# Designing a minibinder against putative ComF operon protein 2 from Aneurinibacillus

Target sequence: MKMVNVLEEIAWEVLNEHWDHLDLLCKCEQCKGDVYALMMNALPPRYVTTDAGRVFIKVEFMNEQSLTNVLCQLAKAAEIVAVKPSHPLPNPDLPTVVE

Starting binder: SREKLRRILRLRRFLKNIAKDLLRIFSRRGPEEVIEVAEEAVDYIDDDDMPDVREFFEEIVEFLEENRDGLSEEDFIRFFEELIDEIIERALNQ

Structure prediction before any mutation:
Amino acid sequence: MKMVNVLEEIAWEVLNEHWDHLDLLCKCEQCKGDVYALMMNALPPRYVTTDAGRVFIKVEFMNEQSLTNVLCQLAKAAEIVAVKPSHPLPNPDLPTVVE
Amino acid sequence: SREKLRRILRLRRFLKNIAKDLLRIFSRRGPEEVIEVAEEAVDYIDDDDMPDVREFFEEIVEFLEENRDGLSEEDFIRFFEELIDEIIERALNQ
């Protein structure tokens, strides 16, 4: 028996759809993973054990109200990561800010 | 408009993802199970809410009821590709 949380796929697809347009200082894979993790922790899980169950959950999230909830969590997650990235900025060893 | 294009591209992506799940059902359990799932999805979807998604499932039921004897997985994949392209083309022209 394979149990999956369908929100993993849905949230990942929504994140990828919007990723390039998010207003983040750093768009590395770590920051993307942090946004994804925050989205997933804020979205109620939708566990299923069948391919039919996956279909029905995905149909639910084609509904604009359900999709709006996912977009809201994406925006909140992106804001958190934008303020407090979990890693040093890219190229920390280069001399910068000599102005 | 940019918002219209974004919604249509999202629709295309979602339909492709659902098609993958339906293809697994077809391969593992057969076309009758796909028909049952698609009919139940049609019943779930309000007419006013997601007409393109409702059409997607309705067309799948019609196709399988007419073509399931001897239908290959490759032919079913081609059907999905053509159906999705048709739905998306219509949406773009509205």

All structures and outcomes here were computed rather than measured, and differences in binding reflect how a structure prediction model rated each variant's interface.

## Step 1: leucine 15 to phenylalanine, arginine 24 to tryptophan, valine 37 to isoleucine

In the starting binder's first helix, Leu15 had no steady target contact, while Arg24 formed a salt bridge with target Asp51. Val37, in the second helix, rested against target Val55 and Phe56.

Predicted binding stayed about level, and the starting design was kept. Ile37 touched target Ala52 and Val55. Trp24 lay against Asp51 without a salt bridge, but binder Arg29 picked one up, which may have compensated.

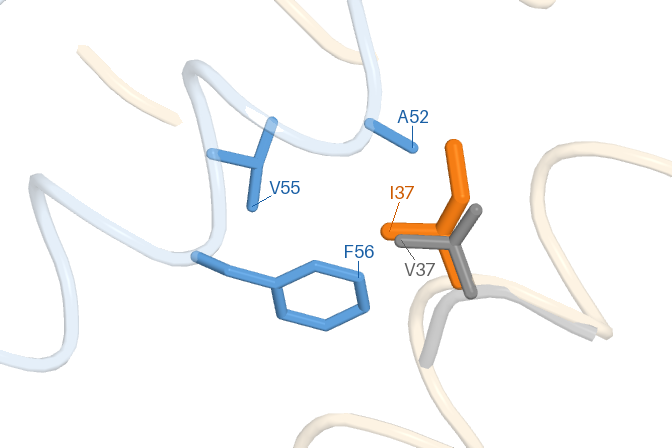
Valine 37 to isoleucine near target Ala52, Val55 and Phe56, with the old side chain gray, the new one orange and target residues blue. The close-ups each come from a single predicted structure, whose polar contacts are dashed; the text goes by what most predictions agree on, which may be fewer bonds.

## Step 2: glutamate 3 to alanine, aspartate 48 to glycine, glutamate 66 to lysine

None of these acidic binder residues had a lasting contact with the target.

The variant performed much like the start in silico and was dropped. The replacements also stayed clear of the interface, which probably explains the tolerance.

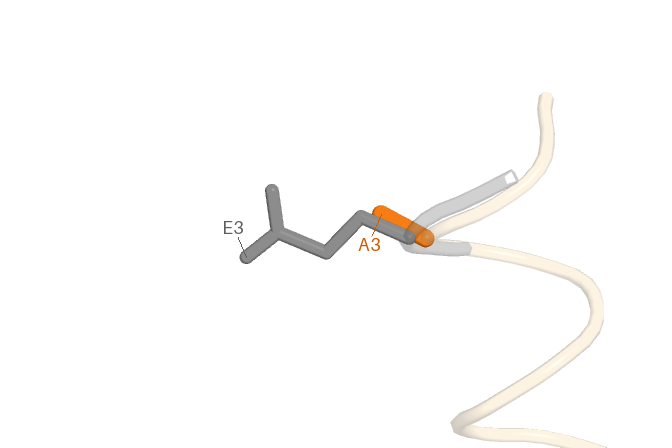
Glutamate 3 to alanine, with no target residue close enough to draw.

## Step 3: arginine 6 to glutamine, arginine 10 to lysine, tyrosine 44 to glutamine

Binder Arg6 grazed target Glu17 and His18, Arg10 paired with Glu17 and leaned on Leu67, and Tyr44 lay against target Val59.

Computed binding hardly moved, so nothing was carried forward. Gln6 lost touch, and Lys10 only brushed its predecessor's partners. Gln44 kept the Val59 contact and hydrogen-bonded to the backbone of target Phe56, possibly offsetting those losses.

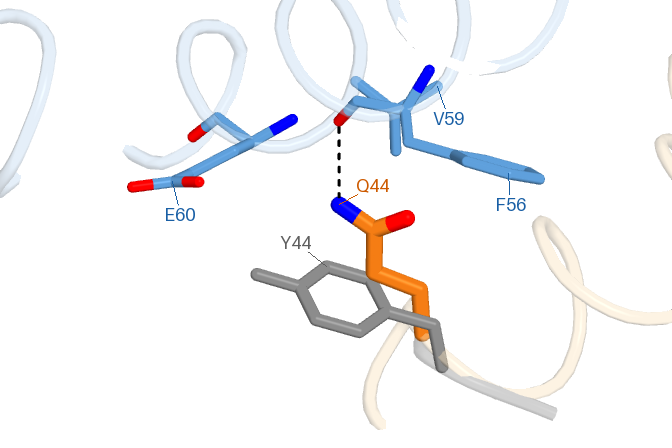
Tyrosine 44 to glutamine beside target Phe56, Val59 and Glu60.

## Step 4: arginine 13 to phenylalanine, phenylalanine 14 to methionine, alanine 41 to proline

Binder Arg13 formed salt bridges with target Glu13 and Glu17, and Phe14 sat against target Met62. Ala41, in the second helix, skimmed target Phe56.

Predicted affinity decreased. Phe13 lay along target Glu13, Val14 and Glu17, while Met14 reached Lys58, Met62 and Leu67. The arginine's salt bridges were gone, as was a hydrogen bond from binder Asp49 to target Asn63. Proline lacks the backbone NH that helices rely on, so lost charge pairing and helix strain were both plausible causes.

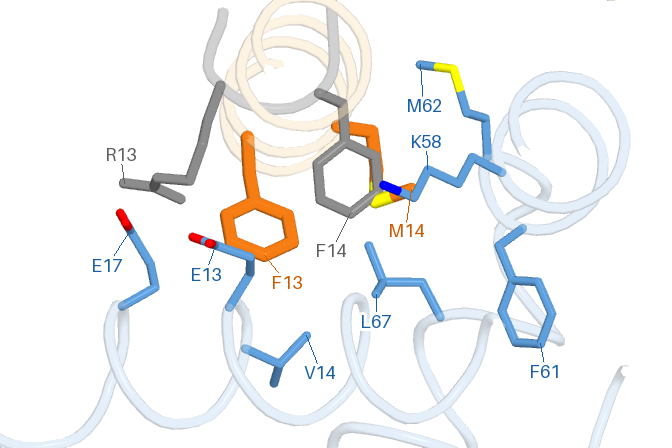
Phenylalanine 14 to methionine and arginine 13 to phenylalanine, with target residues including Glu13, Glu17 and Met62.

## Step 5: arginine 6 to isoleucine, arginine 10 to proline, arginine 13 to histidine

These binder arginines faced the target's acidic patch: Arg6 lightly touched Glu17, Arg10 paired with it, and Arg13 paired with both Glu13 and Glu17.

This was a poorer predicted binder than the start. His13 rested on Glu17, but Ile6 and Pro10 made only glancing contacts. The loss of positive charge probably hurt, although the proline could also have disturbed the first helix.

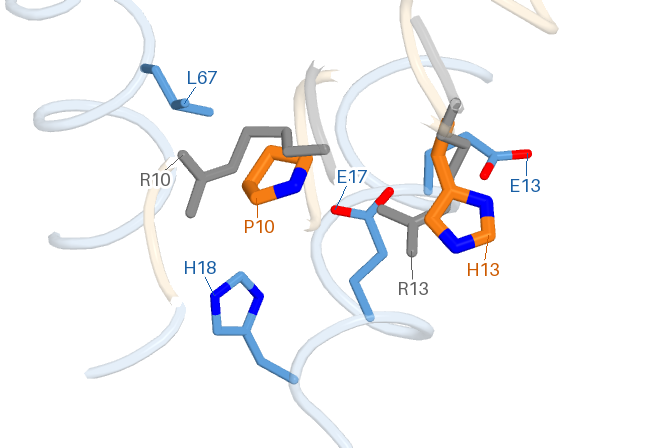
Arginine 10 to proline and arginine 13 to histidine near target Glu13, Glu17, His18 and Leu67.

## Step 6: aspartate 21 to serine

Asp21, in the binder's first helix, made salt bridges with target Arg54 and Lys58 and touched Val55. It also sat close to the like charge of target Asp51.

Predicted binding was far weaker. Ser21 managed only a hydrogen bond to Lys58. This lone change suggested that a carboxylate between the target's basic side chains was worth much more than any relief from repulsion by Asp51.

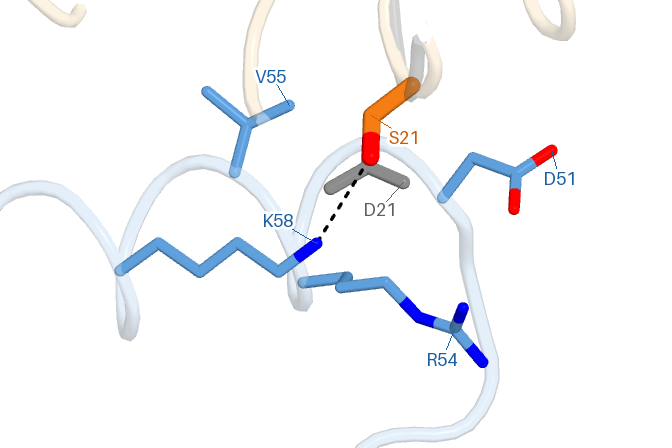
Aspartate 21 to serine among target Asp51, Arg54, Val55 and Lys58.

## Step 7: aspartate 46 to arginine

Asp46 sat in a binder loop without a steady partner on the target.

Reversing its charge left predicted affinity essentially unchanged, and the starting design remained the best so far. Arg46 found no partner either, so charge here seemed to matter little.

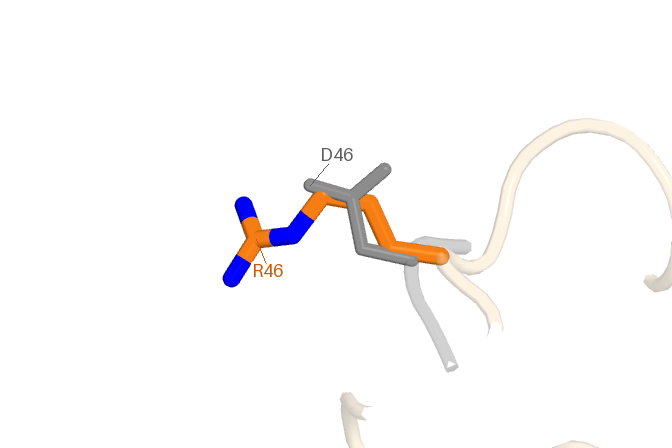
Aspartate 46 to arginine, too far from the target for any of its residues to appear.

## Step 8: arginine 7 to lysine, tyrosine 44 to lysine, aspartate 75 to glutamate

Binder Arg7 brushed target Glu64, and Tyr44 rested on target Val59. Asp75, in the fourth helix, had no regular contact.

The variant outperformed the start in silico and became the best design so far, carrying all three changes forward. Lys44 lay against target Phe56, where its long hydrocarbon stem could cover the ring, while Lys7 and Glu75 made no steady contacts. That modest rearrangement did not clearly explain the gain, and no change could be credited alone.

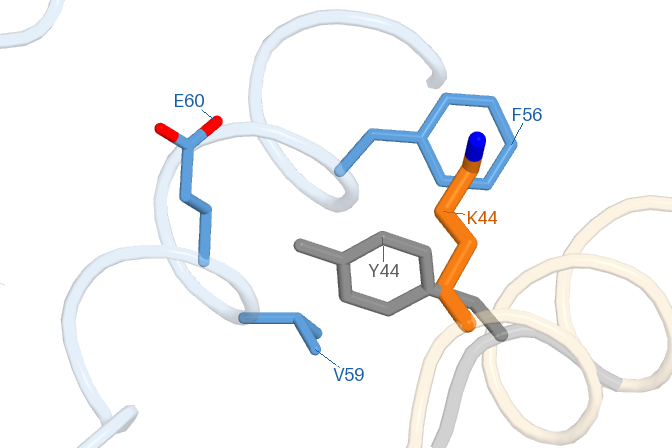
Tyrosine 44 to lysine next to target Phe56, Val59 and Glu60.

## Step 9: leucine 22 to phenylalanine, arginine 24 to glutamate, phenylalanine 57 to arginine

Binder Leu22 just reached target Val55, and Arg24 paired with target Asp51 near Arg54. Phe57, in the third helix, covered target Val55 and Val59.

Computed binding went down sharply. Phe22 pressed on Val55, and Glu24 paired with Arg54 but sat beside the negative Asp51. Arg57 lost the target altogether, and the binder's loop let go of target Met62 and Asn63. Putting a charge where a ring had covered valines was a likely contributor.

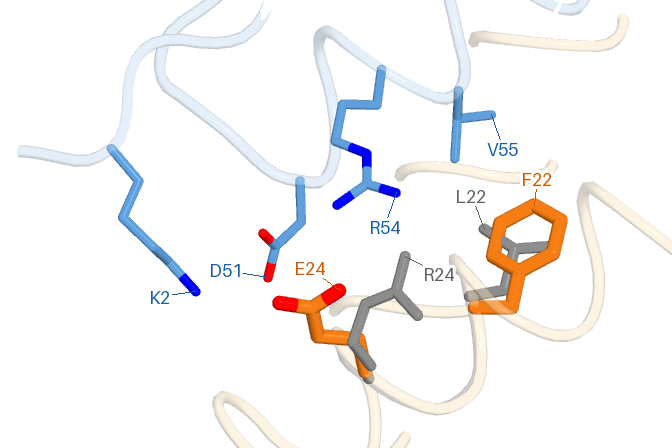
Arginine 24 to glutamate and leucine 22 to phenylalanine, with target residues including Asp51, Arg54 and Val55.

## Step 10: isoleucine 25 to leucine

Ile25, in the binder's first helix, nestled against target Asp51 and Ala52.

The leucine variant underperformed in silico, keeping only the Asp51 contact. Isoleucine branches closer to the backbone, and that shape may have fitted better. The missing Ala52 contact was an incomplete explanation, since steps 1 and 2 had lost it without evident cost.

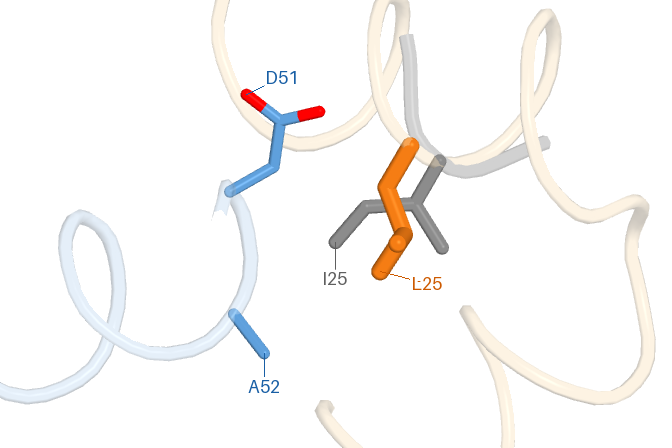
Isoleucine 25 to leucine beside target Asp51 and Ala52.

## Step 11: arginine 13 to glutamate, arginine 24 to methionine, methionine 50 to tyrosine

Binder Arg13 paired with target Glu13 and Glu17, and Arg24 with target Asp51. Met50, in the loop, touched target Met62.

Predicted binding was weaker. Tyr50 lay against Met62 and Asn63 and hydrogen-bonded to the Met62 backbone, but binder Asp49 lost its bond to Asn63. Met24 touched Asp51 without charge pairing, and Glu13 on the binder lost contact, plausibly repelled by the target's glutamates.

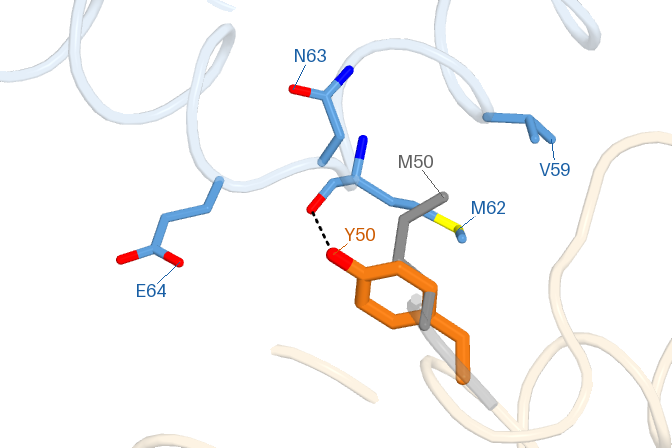
Methionine 50 to tyrosine near target Val59, Met62, Asn63 and Glu64.

## Step 12: isoleucine 18 to threonine, isoleucine 25 to valine, lysine 44 to tyrosine

Binder Ile18 touched target Val55 and Lys58, Ile25 touched Asp51 and Ala52, and Lys44 lay on Phe56.

Predicted affinity held roughly steady, so the step 8 design stayed. Thr18 kept only Val55, Val25 kept only Asp51, and Tyr44 met target Val59 and Glu60. Threonine and valine share isoleucine's branching, which may have eased the swaps, and binder Lys7 gained a salt bridge with target Glu64. The result also cast doubt on Lys44 as the sole source of the earlier gain.

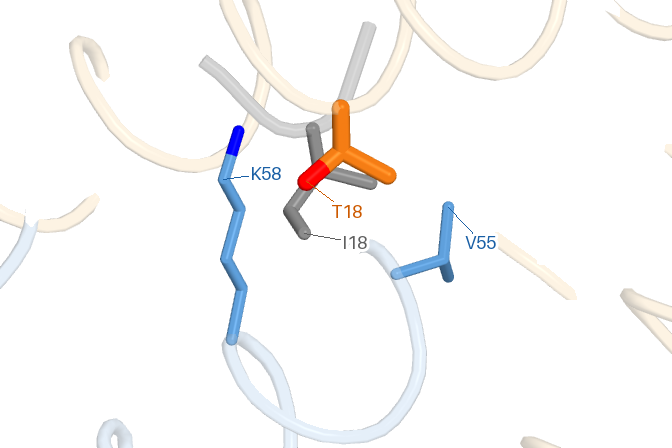
Isoleucine 18 to threonine against target Val55 and Lys58.

## Step 13: isoleucine 77 to lysine

Ile77, in the binder's fourth helix, had no persistent target contact.

Computed binding was about the same, and the change was not kept. Lys77 also stayed off the target, probably too remote to matter.

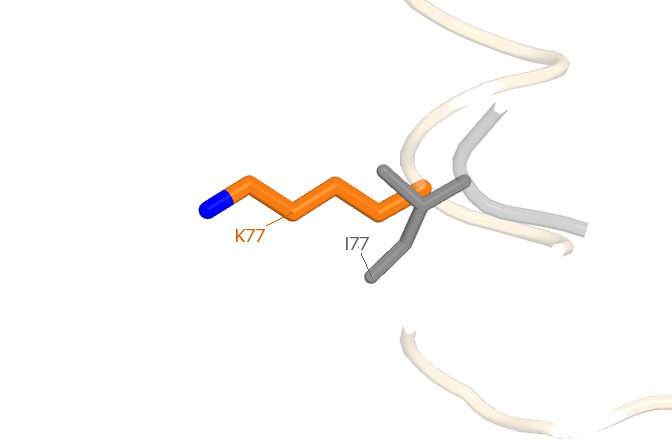
Isoleucine 77 to lysine, with no target residue in range.

## Step 14: arginine 24 to lysine, valine 37 to leucine, phenylalanine 57 to tyrosine

Binder Arg24 paired with target Asp51. Val37 sat against target Ala52, Val55 and Phe56, and Phe57 against Val55 and Val59.

This was a much poorer predicted binder. The model could not place it reliably on the target, so no new contacts could be read. A bulkier leucine or an added hydroxyl might have disrupted the hydrophobic patch, but the cause remained uncertain.

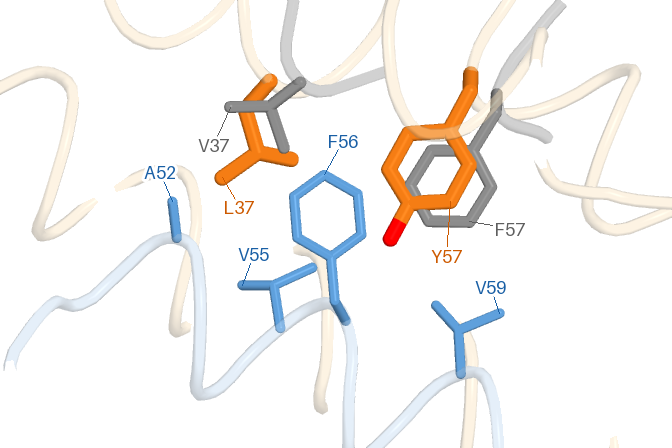
Valine 37 to leucine and phenylalanine 57 to tyrosine, with target Ala52, Val55, Phe56 and Val59.

## Step 15: arginine 13 to glutamate, glutamate 40 to methionine, isoleucine 45 to leucine

Binder Arg13 bridged target Glu13 and Glu17, Glu40 leaned on target Phe56, and Ile45 touched target Val59.

Predicted affinity decreased. Met40 and Leu45 kept those partners, whereas the new glutamate made no steady contact and binder Asp49 again lost target Asn63. The resemblance to step 11 pointed toward the charge reversal, though it was never tested alone.

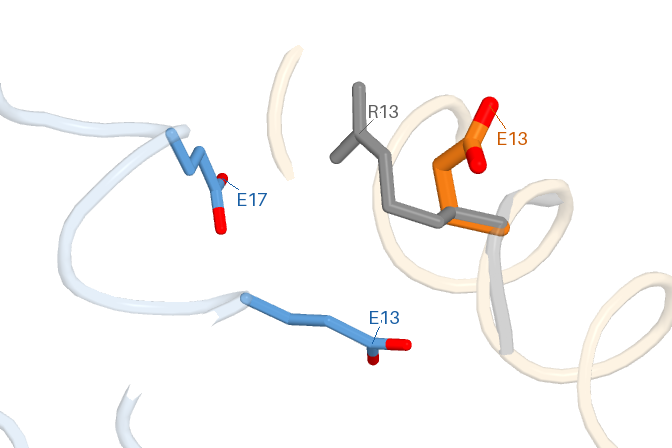
Arginine 13 to glutamate opposite target Glu13 and Glu17.

## Step 16: asparagine 17 to serine

Asn17, in the binder's first helix, made only faint contact with target Glu9, Glu13 and Lys58.

Predicted binding was stronger, and the change was kept. Ser17 hydrogen-bonded to both Glu9 and Lys58. A hydroxyl can donate and accept hydrogen bonds, and serine's compact one apparently fitted between these opposite charges better than the amide. Binder Lys7 also paired with target Glu64, and Phe14 reached target Phe61.

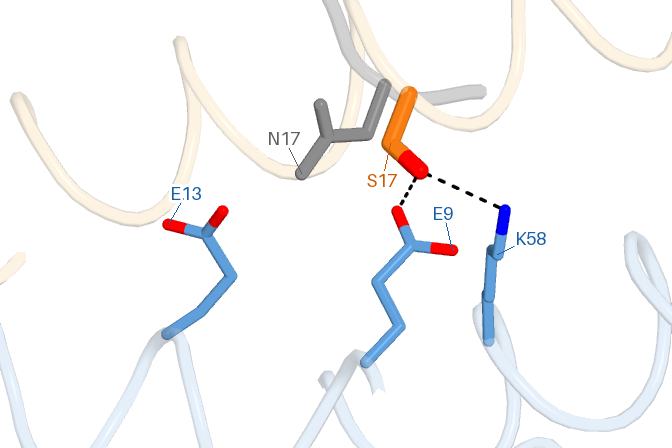
Asparagine 17 to serine among target Glu9, Glu13 and Lys58.

## The final design and what the target wants

The step 16 design was the best overall: SREKLRKILRLRRFLKSIAKDLLRIFSRRGPEEVIEVAEEAVDKIDDDDMPDVREFFEEIVEFLEENRDGLSEEEFIRFFEELIDEIIERALNQ

It carried Lys7, Ser17, Lys44 and Glu75, and was a far better predicted binder than the start, with a confidently modelled interface.

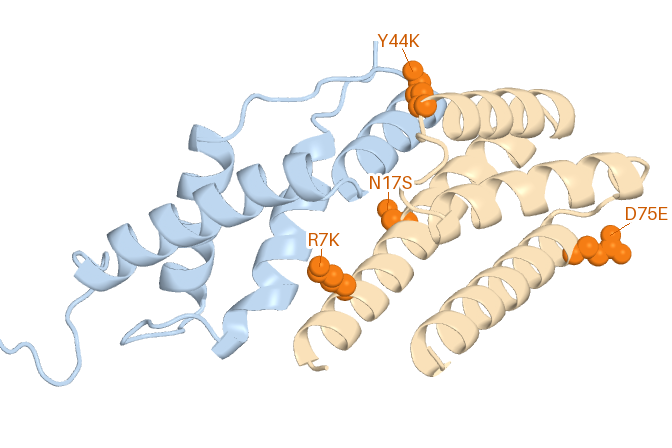
The final complex, with the target pale blue, the binder pale orange and the changed side chains as orange spheres.

The predictions favored matched charges along the binder's first helix: Arg10 and Arg13 facing the target's Glu13 and Glu17 patch, Asp21 between target Arg54 and Lys58, and Arg24 and Arg28 beside target Asp51, although position 24 had some latitude. Single changes gave the clearest support for aspartate at 21, a small hydroxyl at 17, and isoleucine over leucine at 25.

They also favored hydrophobic cover, with binder Ile18, Val37, Ile45 and Phe57 over the target's Val55, Phe56 and Val59 patch, and Phe14 and Met50 on target Met62. Position 44 accepted several long side chains.

The things to avoid were replacing Arg13 or Phe57, putting proline in the interface helices, and losing the bond from binder Asp49 to target Asn63. Each consistently accompanied weaker predicted binding, though always in variants with several changes.